Student: What surface of the target does this binder cover?

Tutor: The target is a Xanthomonas 3'(2'),5'-bisphosphate nucleotidase of the CysQ family. The binder, a nanobody, lies across a largely hydrophobic set of strands and the loops and helices beside them. Everything said here about structures and binding comes from computed predictions, not measurement.

Student: Here are the sequences, each numbered sequentially rather than by an antibody scheme.

Target: HAAWEQRQYWTSYWLVDPLDGTREFVKRNGEFSVNIALIHMGAPVLGVVQAPVDGRVWYAARGENAFRRDGDRDEMLHTRTPAATPLRVAASRSHRDARTAAALERMGEIDVVAQGSSLKFCRIAEGDLDVYPRFGPTSEWDTAAGQCVLHAAGGVLLAGASGKPFRYNRRDTLLNGDFIALGDPNLPWRDWLA

Starting nanobody: QVQLQESGGGLVQAGGSLRLSCAASGSTFGIFAMGWYRQAPGKEREFVAGILTVGIPFYADSVKGRFTISRDNDTVYLQMNSLKPEDTAVYYCAATEFSGGSPYVEPAYWGQGTQVTVSS

Co-folded model of the target and the binder:
Amino acid sequence: HAAWEQRQYWTSYWLVDPLDGTREFVKRNGEFSVNIALIHMGAPVLGVVQAPVDGRVWYAARGENAFRRDGDRDEMLHTRTPAATPLRVAASRSHRDARTAAALERMGEIDVVAQGSSLKFCRIAEGDLDVYPRFGPTSEWDTAAGQCVLHAAGGVLLAGASGKPFRYNRRDTLLNGDFIALGDPNLPWRDWLA
Amino acid sequence: QVQLQESGGGLVQAGGSLRLSCAASGSTFGIFAMGWYRQAPGKEREFVAGILTVGIPFYADSVKGRFTISRDNDTVYLQMNSLKPEDTAVYYCAATEFSGGSPYVEPAYWGQGTQVTVSS
Repeated sequence: HAAWEQRQYWTSYWLVDPLDGTREFVKRNGEFSVNIALIHMGAPVLGVVQAPVDGRVWYAARGENAFRRDGDRDEMLHTRTPAATPLRVAASRSHRDARTAAALERMGEIDVVAQGSSLKFCRIAEGDLDVYPRFGPTSEWDTAAGQCVLHAAGGVLLAGASGKPFRYNRRDTLLNGDFIALGDPNLPWRDWLA
Repeated sequence: QVQLQESGGGLVQAGGSLRLSCAASGSTFGIFAMGWYRQAPGKEREFVAGILTVGIPFYADSVKGRFTISRDNDTVYLQMNSLKPEDTAVYYCAATEFSGGSPYVEPAYWGQGTQVTVSS
């Protein structure tokens, strides 16, 4: 890893994960992804998520619309806002911890959808899913590109502790805390994470 | 292993246009982004515009609407319109590749720079 002593002074840099979803890759279910983000002053200003199996690309620049490129055609993305019941909630294909189970129970009527990797952010950006809660650590490169795409599509990715978007390269740790991703920012997510 | 050659700089009157070119040669397989940075005298190098190998362009706020980046294979072009004296700088082509060692990545390859001077 680049040493904190050097990288803490960078104002612009790339944050890259060439393979998110190793378990999905081993299972050969096509749900792994490539993530590329340009970070400026601690925030993603460009995000790109690519599904390498079929070549789909989700991308956004901050302050602009989000798009999915499918071949040579781009389609503008919008989250499902307002959300509707049953909420479509992404959960890991891996073992589900007690905190996740408790949060899901508090959401009321839901459809749980298994989805691997940062493609969860892309499906929320497309309006296919509504919510993705995550308890436990993730790496900064797991979230940066998805955060950018989701925000540009009208959703939010919020740190559970602060209720604010993640900032990047602001500490010597590489890890994020808990988060929740939402298609509809007005959902009562604080009640779910209590 | 990647060499970048800029061309197209020069002297131009305010309001004018220039087109910069950057040709990449060598082992370009791992490059995912190419773009332009600039450095004015006494200032830090700053990002101007870039394009991903998948064809998605992106720009610094200071040049949006005036500059257009495009790509043809391993050559990247920067069309600079409505130039202002504050655009005066040495413009550097840069290429960024996937790194096996770190997810925090800076451009790996830089050109020698081409001078752009915008007179009032």

Each round changes the parent sequence, the best design so far. What does G55Y+Y104F do, in the binder's CDR2 and CDR3 loops?

Tutor: The modelled interface deteriorates. Position 55 only grazes target R69 either way. F104 lacks the tyrosine hydroxyl that bonded to target E140, and it leaves W141 while gaining W10, which binder E106 no longer touches. Those losses may matter, but the two changes cannot be separated.

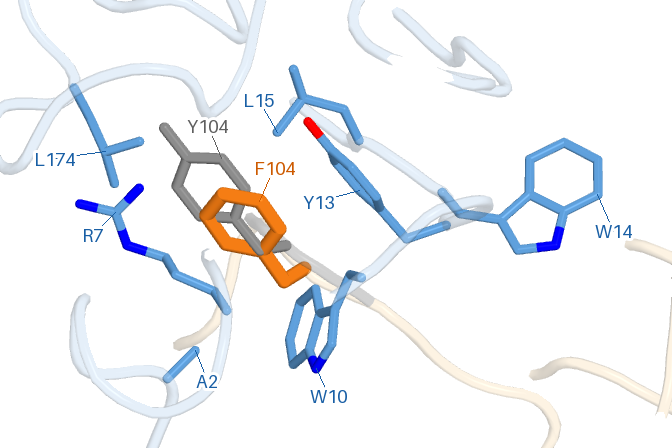
Y104F near target R7, W10, Y13 and L15, with the old side chain gray, the new one orange and target residues blue. Each close-up shows one of several predicted models, with close polar atoms joined by dashes; the text counts only contacts that most of the models share.

Student: What about P103N+V105W, both in CDR3?

Tutor: That is a far poorer predicted binder, with no reliable placement on the target. The backbones of binder P103 and V105 hydrogen-bonded to those of target V16 and W14, like neighbouring strands. A bulky tryptophan might disrupt that close pairing, though the asparagine could contribute.

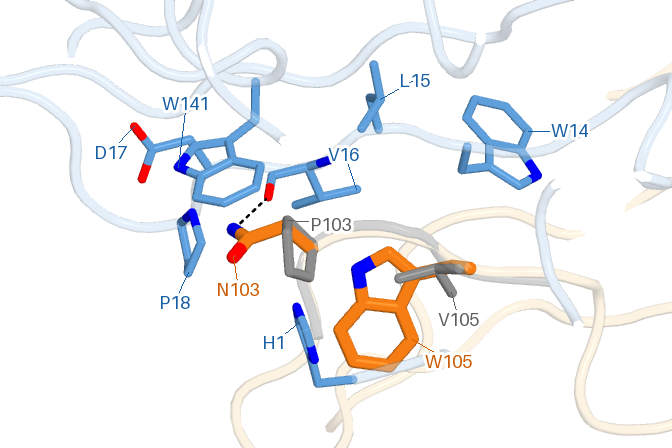
P103N+V105W beside target W14, L15, V16 and W141.

Student: And Y104D+E106D?

Tutor: The modelled interface deteriorates sharply, and the nanobody's position becomes uncertain. Binder Y104 lay among target R7, Y13, L15, W141 and L174, and E106 against W10. Short, charged aspartates probably cover such mostly nonpolar surroundings badly.

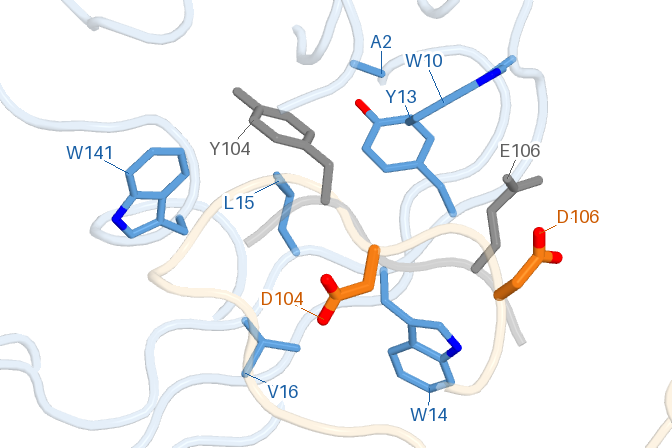
Y104D+E106D with target W10, Y13, L15 and W141.

Student: How does L52E fare in CDR2?

Tutor: It is a much poorer predicted binder, without a dependable pose. The leucine sat against target W14 and V48. Glutamate would have to shed water there with no evident partner for its charge, a likely reason for the result.

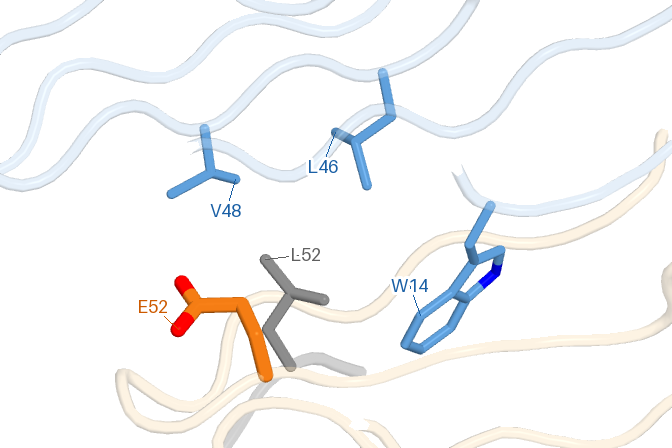
L52E next to target W14, L46 and V48.

Student: What happens with P103S?

Tutor: The modelled interface improves, so this becomes the parent sequence. Serine keeps the backbone bond to target V16 and touches H1 instead of W141, while binder F98 gains target V34. Removing the proline ring may let CDR3 settle more comfortably.

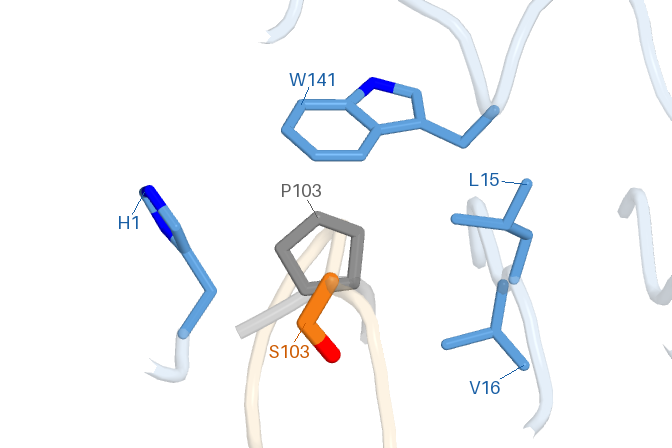
P103S among target H1, L15, V16 and W141.

Student: With serine in place, how does I56L+F58I do in CDR2?

Tutor: It makes a far poorer predicted binder. L56 keeps target Y59 and adds V48, but I58 retains only L46, whereas the phenylalanine also reached W14 and L38. Binder F98 loses V34 too. The missing ring is the likelier cause, although neither change is isolated.

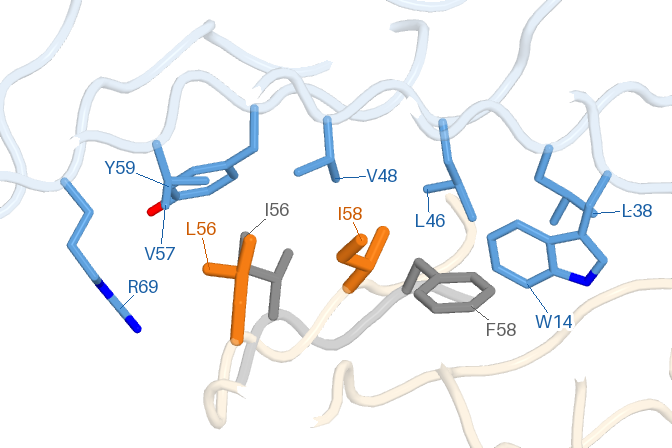
I56L+F58I with target W14, L38, L46, V48 and Y59.

Student: What of A33G+L52T, in CDR1 and CDR2?

Tutor: The modelled interface deteriorates greatly, and no trustworthy arrangement emerges. Both original residues touched target W14, and L52 also met L46 and V48. Shrinking both presumably strips nonpolar cover from the tryptophan.

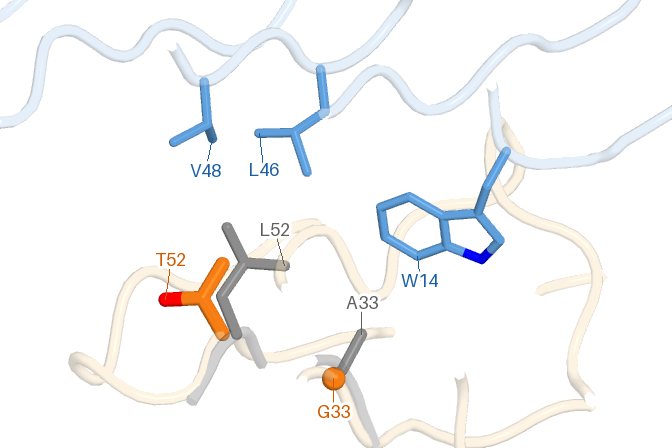
A33G+L52T laid onto the earlier design's pose, near target W14, L46 and V48.

Student: And E106S?

Tutor: The modelled interface is essentially unchanged, so the parent sequence stays. Serine only brushes target W10, where glutamate rested against it, and binder V105 gains contact with target V16. The charge at 106 seems dispensable.

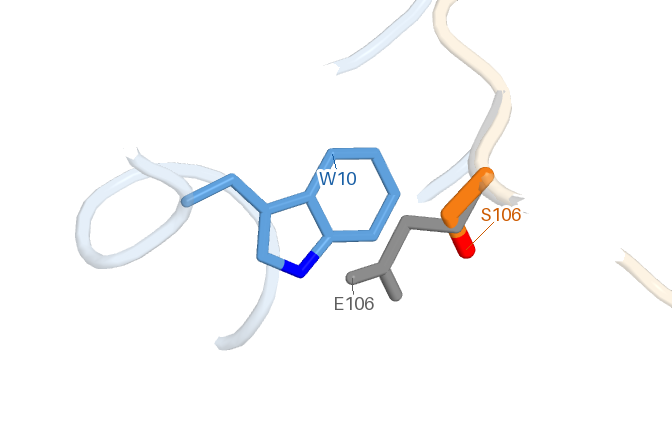
E106S beside target W10.

Student: What does A33D do?

Tutor: It gives a much poorer predicted binder that finds no convincing position. The alanine's methyl group lay against target W14. Aspartate probably forces a charge against that ring, where water cannot easily reach it.

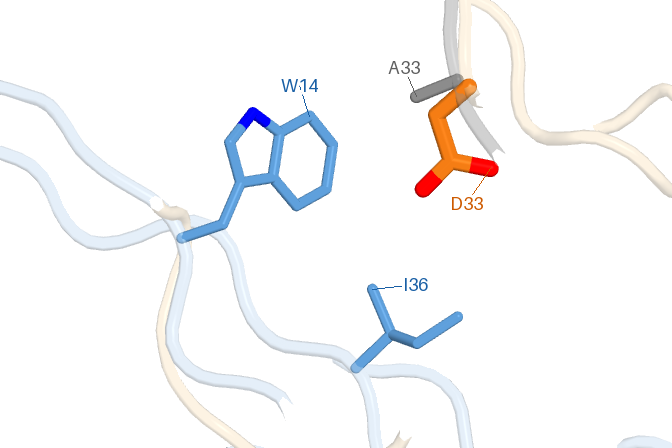
A33D laid onto the earlier design's pose, by target W14 and I36.

Student: How about S103G?

Tutor: The modelled interface holds about level, and serine is retained. Glycine loses target H1, and binder Y104 loses W141, but the backbone bond to V16 survives. This suggests that position 103 contributes chiefly through its main chain.

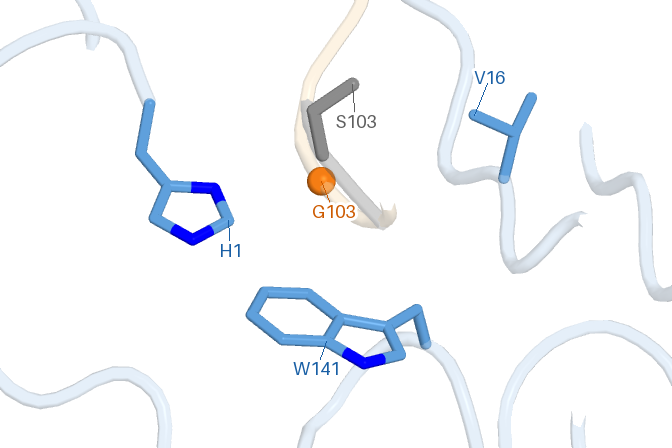
S103G near target H1, V16 and W141.

Student: What comes of F32V+F58L, in CDR1 and CDR2?

Tutor: A large deterioration of the modelled interface. V32 keeps target I36 but loses W14 and V16; L58 keeps L46 but loses W14 and L38. Binder F98 also comes away from P18 and I36. Smaller hydrophobic side chains apparently cannot span what the rings did, though the damage cannot be divided between them.

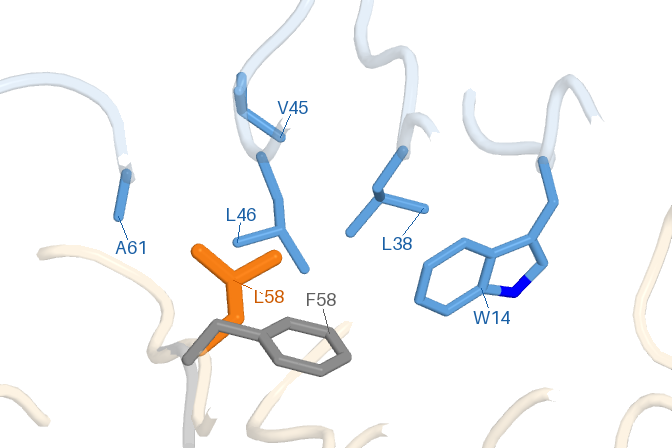
F58L with target W14, L38 and L46.

Student: And S103P+Y104S?

Tutor: This is a poorer predicted binder. The loop seems to slip by one residue: P103 takes over much of the tyrosine's site, touching target Y13, L15, W141 and L174, and S104 takes the backbone bond to W14 from binder V105. The bond to V16 disappears, as do binder A33's contact with W14 and F98's with I36. New contacts elsewhere evidently do not compensate.

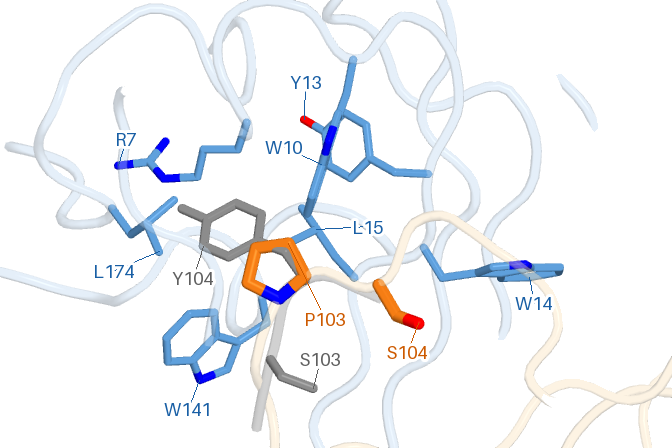
S103P+Y104S among target W10, Y13, W14, L15, W141 and L174.

Student: What is the result of I56V+Y104R?

Tutor: The modelled interface deteriorates. V56 still meets target Y59, but R104 touches only W10 and Y13, giving up the tyrosine's other contacts, including L15, W141, L174 and the E140 bond. Arginine's charge may keep it out of that pocket, though a cost from the valine cannot be excluded.

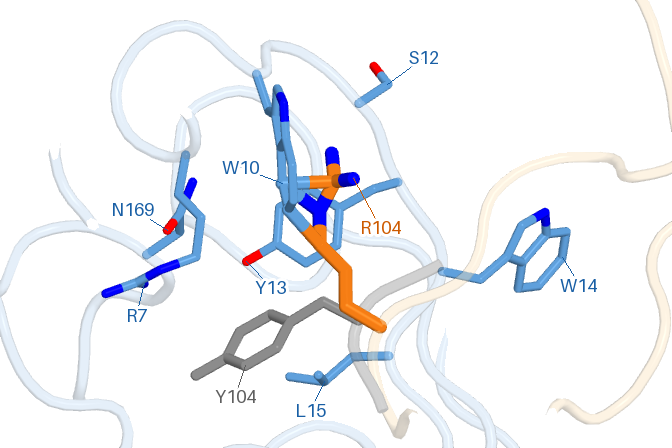
Y104R near target R7, W10, Y13 and L15.

Student: How does Y104L+E106M turn out?

Tutor: It is a better predicted binder and becomes the parent sequence. L104 contacts target Y13, L15, W141, N169 and L174, while M106 rests on W10. The R7 contact and E140 bond go, as does binder F98's contact with V34, so none looks essential. Leucine plausibly suits the greasy pocket and methionine the tryptophan ring, but the credit belongs to the pair.

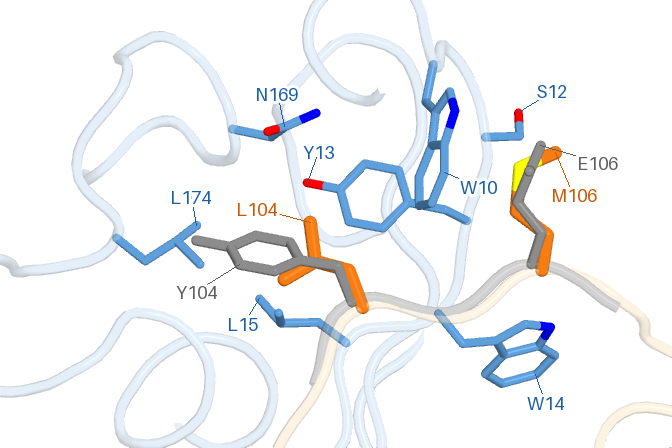
Y104L+E106M with target W10, Y13, L15, N169 and L174.

Student: From there, what does A33F+G101I do?

Tutor: The modelled interface deteriorates. F33 still touches target W14, and CDR3 position 101 still only skims V16 and P18. CDR2 gains contacts with target V57 and R69, but binder F58 loses L38 and V105 loses its packing against W14. The larger side chains may be nudging the nanobody aside.

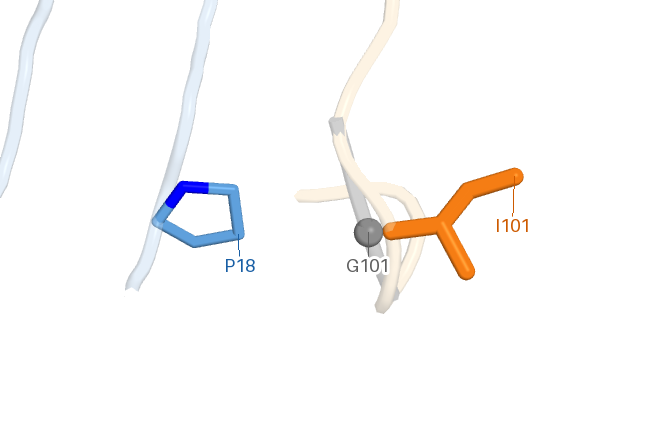
G101I beside target P18.

Student: What about T96D, in CDR3?

Tutor: It is a far poorer predicted binder, and its placement is unresolved. The threonine lay against target W14. As at binder positions 33 and 52, an acid beside this ring probably costs too much to bury.

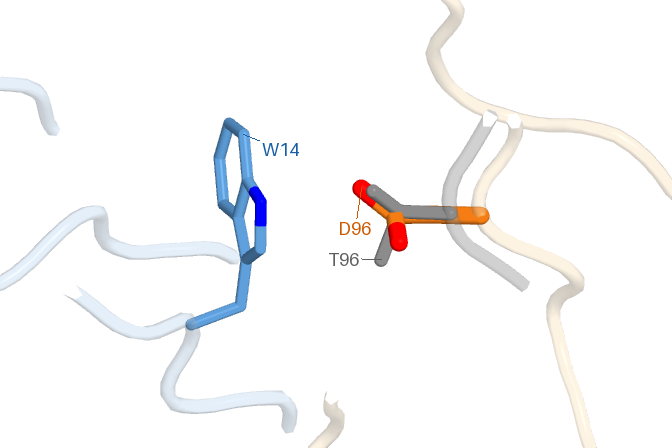
T96D next to target W14.

Student: And A33F+E97F?

Tutor: That pair yields a poorer predicted binder. CDR3 position 97 has no consistent target contact before or after. F33 touches target W14, but binder L52 and F58 both lose it, while M106 gains Y13. The new ring at 33 may crowd its neighbours away.

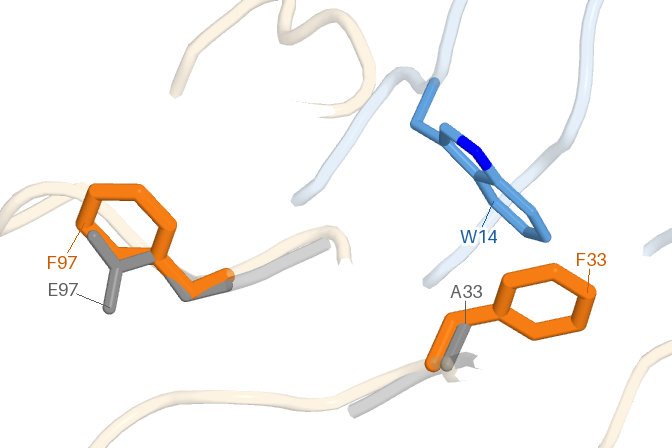
A33F+E97F with target W14.

Student: What does A33F do alone?

Tutor: The modelled interface deteriorates, so this change suffices for a loss. F33 keeps target W14, and CDR2 gains Q50, V57 and R69, but binder F58 loses L38 and V105 its packing against W14. The space seems to fit a methyl group better than a ring.

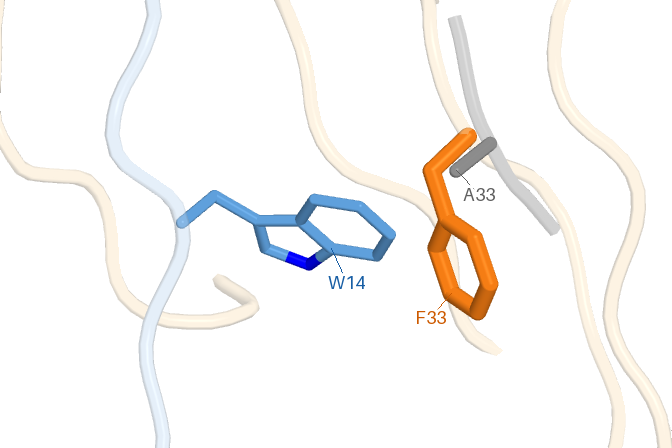
A33F against target W14.

Student: Which design is best overall?

Tutor: The one carrying P103S+Y104L+E106M. It is a far better predicted binder than the start, with a confidently modelled interface.

Final nanobody: QVQLQESGGGLVQAGGSLRLSCAASGSTFGIFAMGWYRQAPGKEREFVAGILTVGIPFYADSVKGRFTISRDNDTVYLQMNSLKPEDTAVYYCAATEFSGGSSLVMPAYWGQGTQVTVSS

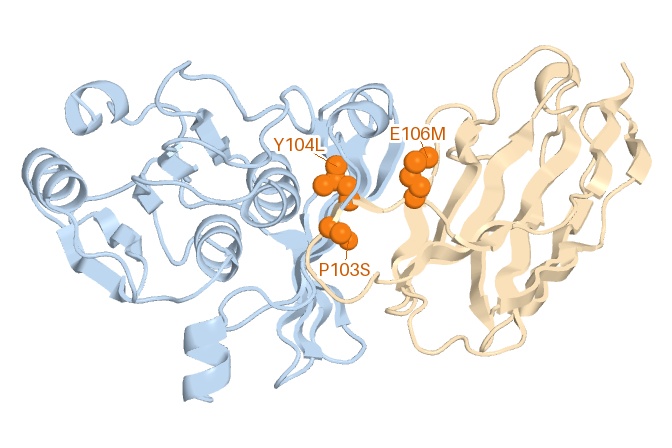
The final complex, with the target pale blue, the binder pale orange and side chains differing from the start as orange spheres.

Student: So what does this target want from a binder?

Tutor: The predictions favor a close, mostly nonpolar fit around target W14. On the binder, that means small A33, hydrophobic L52, uncharged T96 and the rings of F32 and F58, although those rings were only replaced in paired changes. Binder F98 covers target V16, P18 and I36, and framework K64 forms a salt bridge with target E64, but neither was varied.

In CDR3, the predictions favor backbone bonds from binder 103 and 105 to target V16 and W14, with serine or glycine at 103 and valine retained at 105. They also favor leucine at 104, in the pocket of target Y13, L15, W141 and L174, together with methionine at 106 against W10. They argue against acids at binder 33, 52 and 96, a bulky ring at 33, and, less certainly, smaller side chains at 32 and 58 or charged or small polar ones at 104.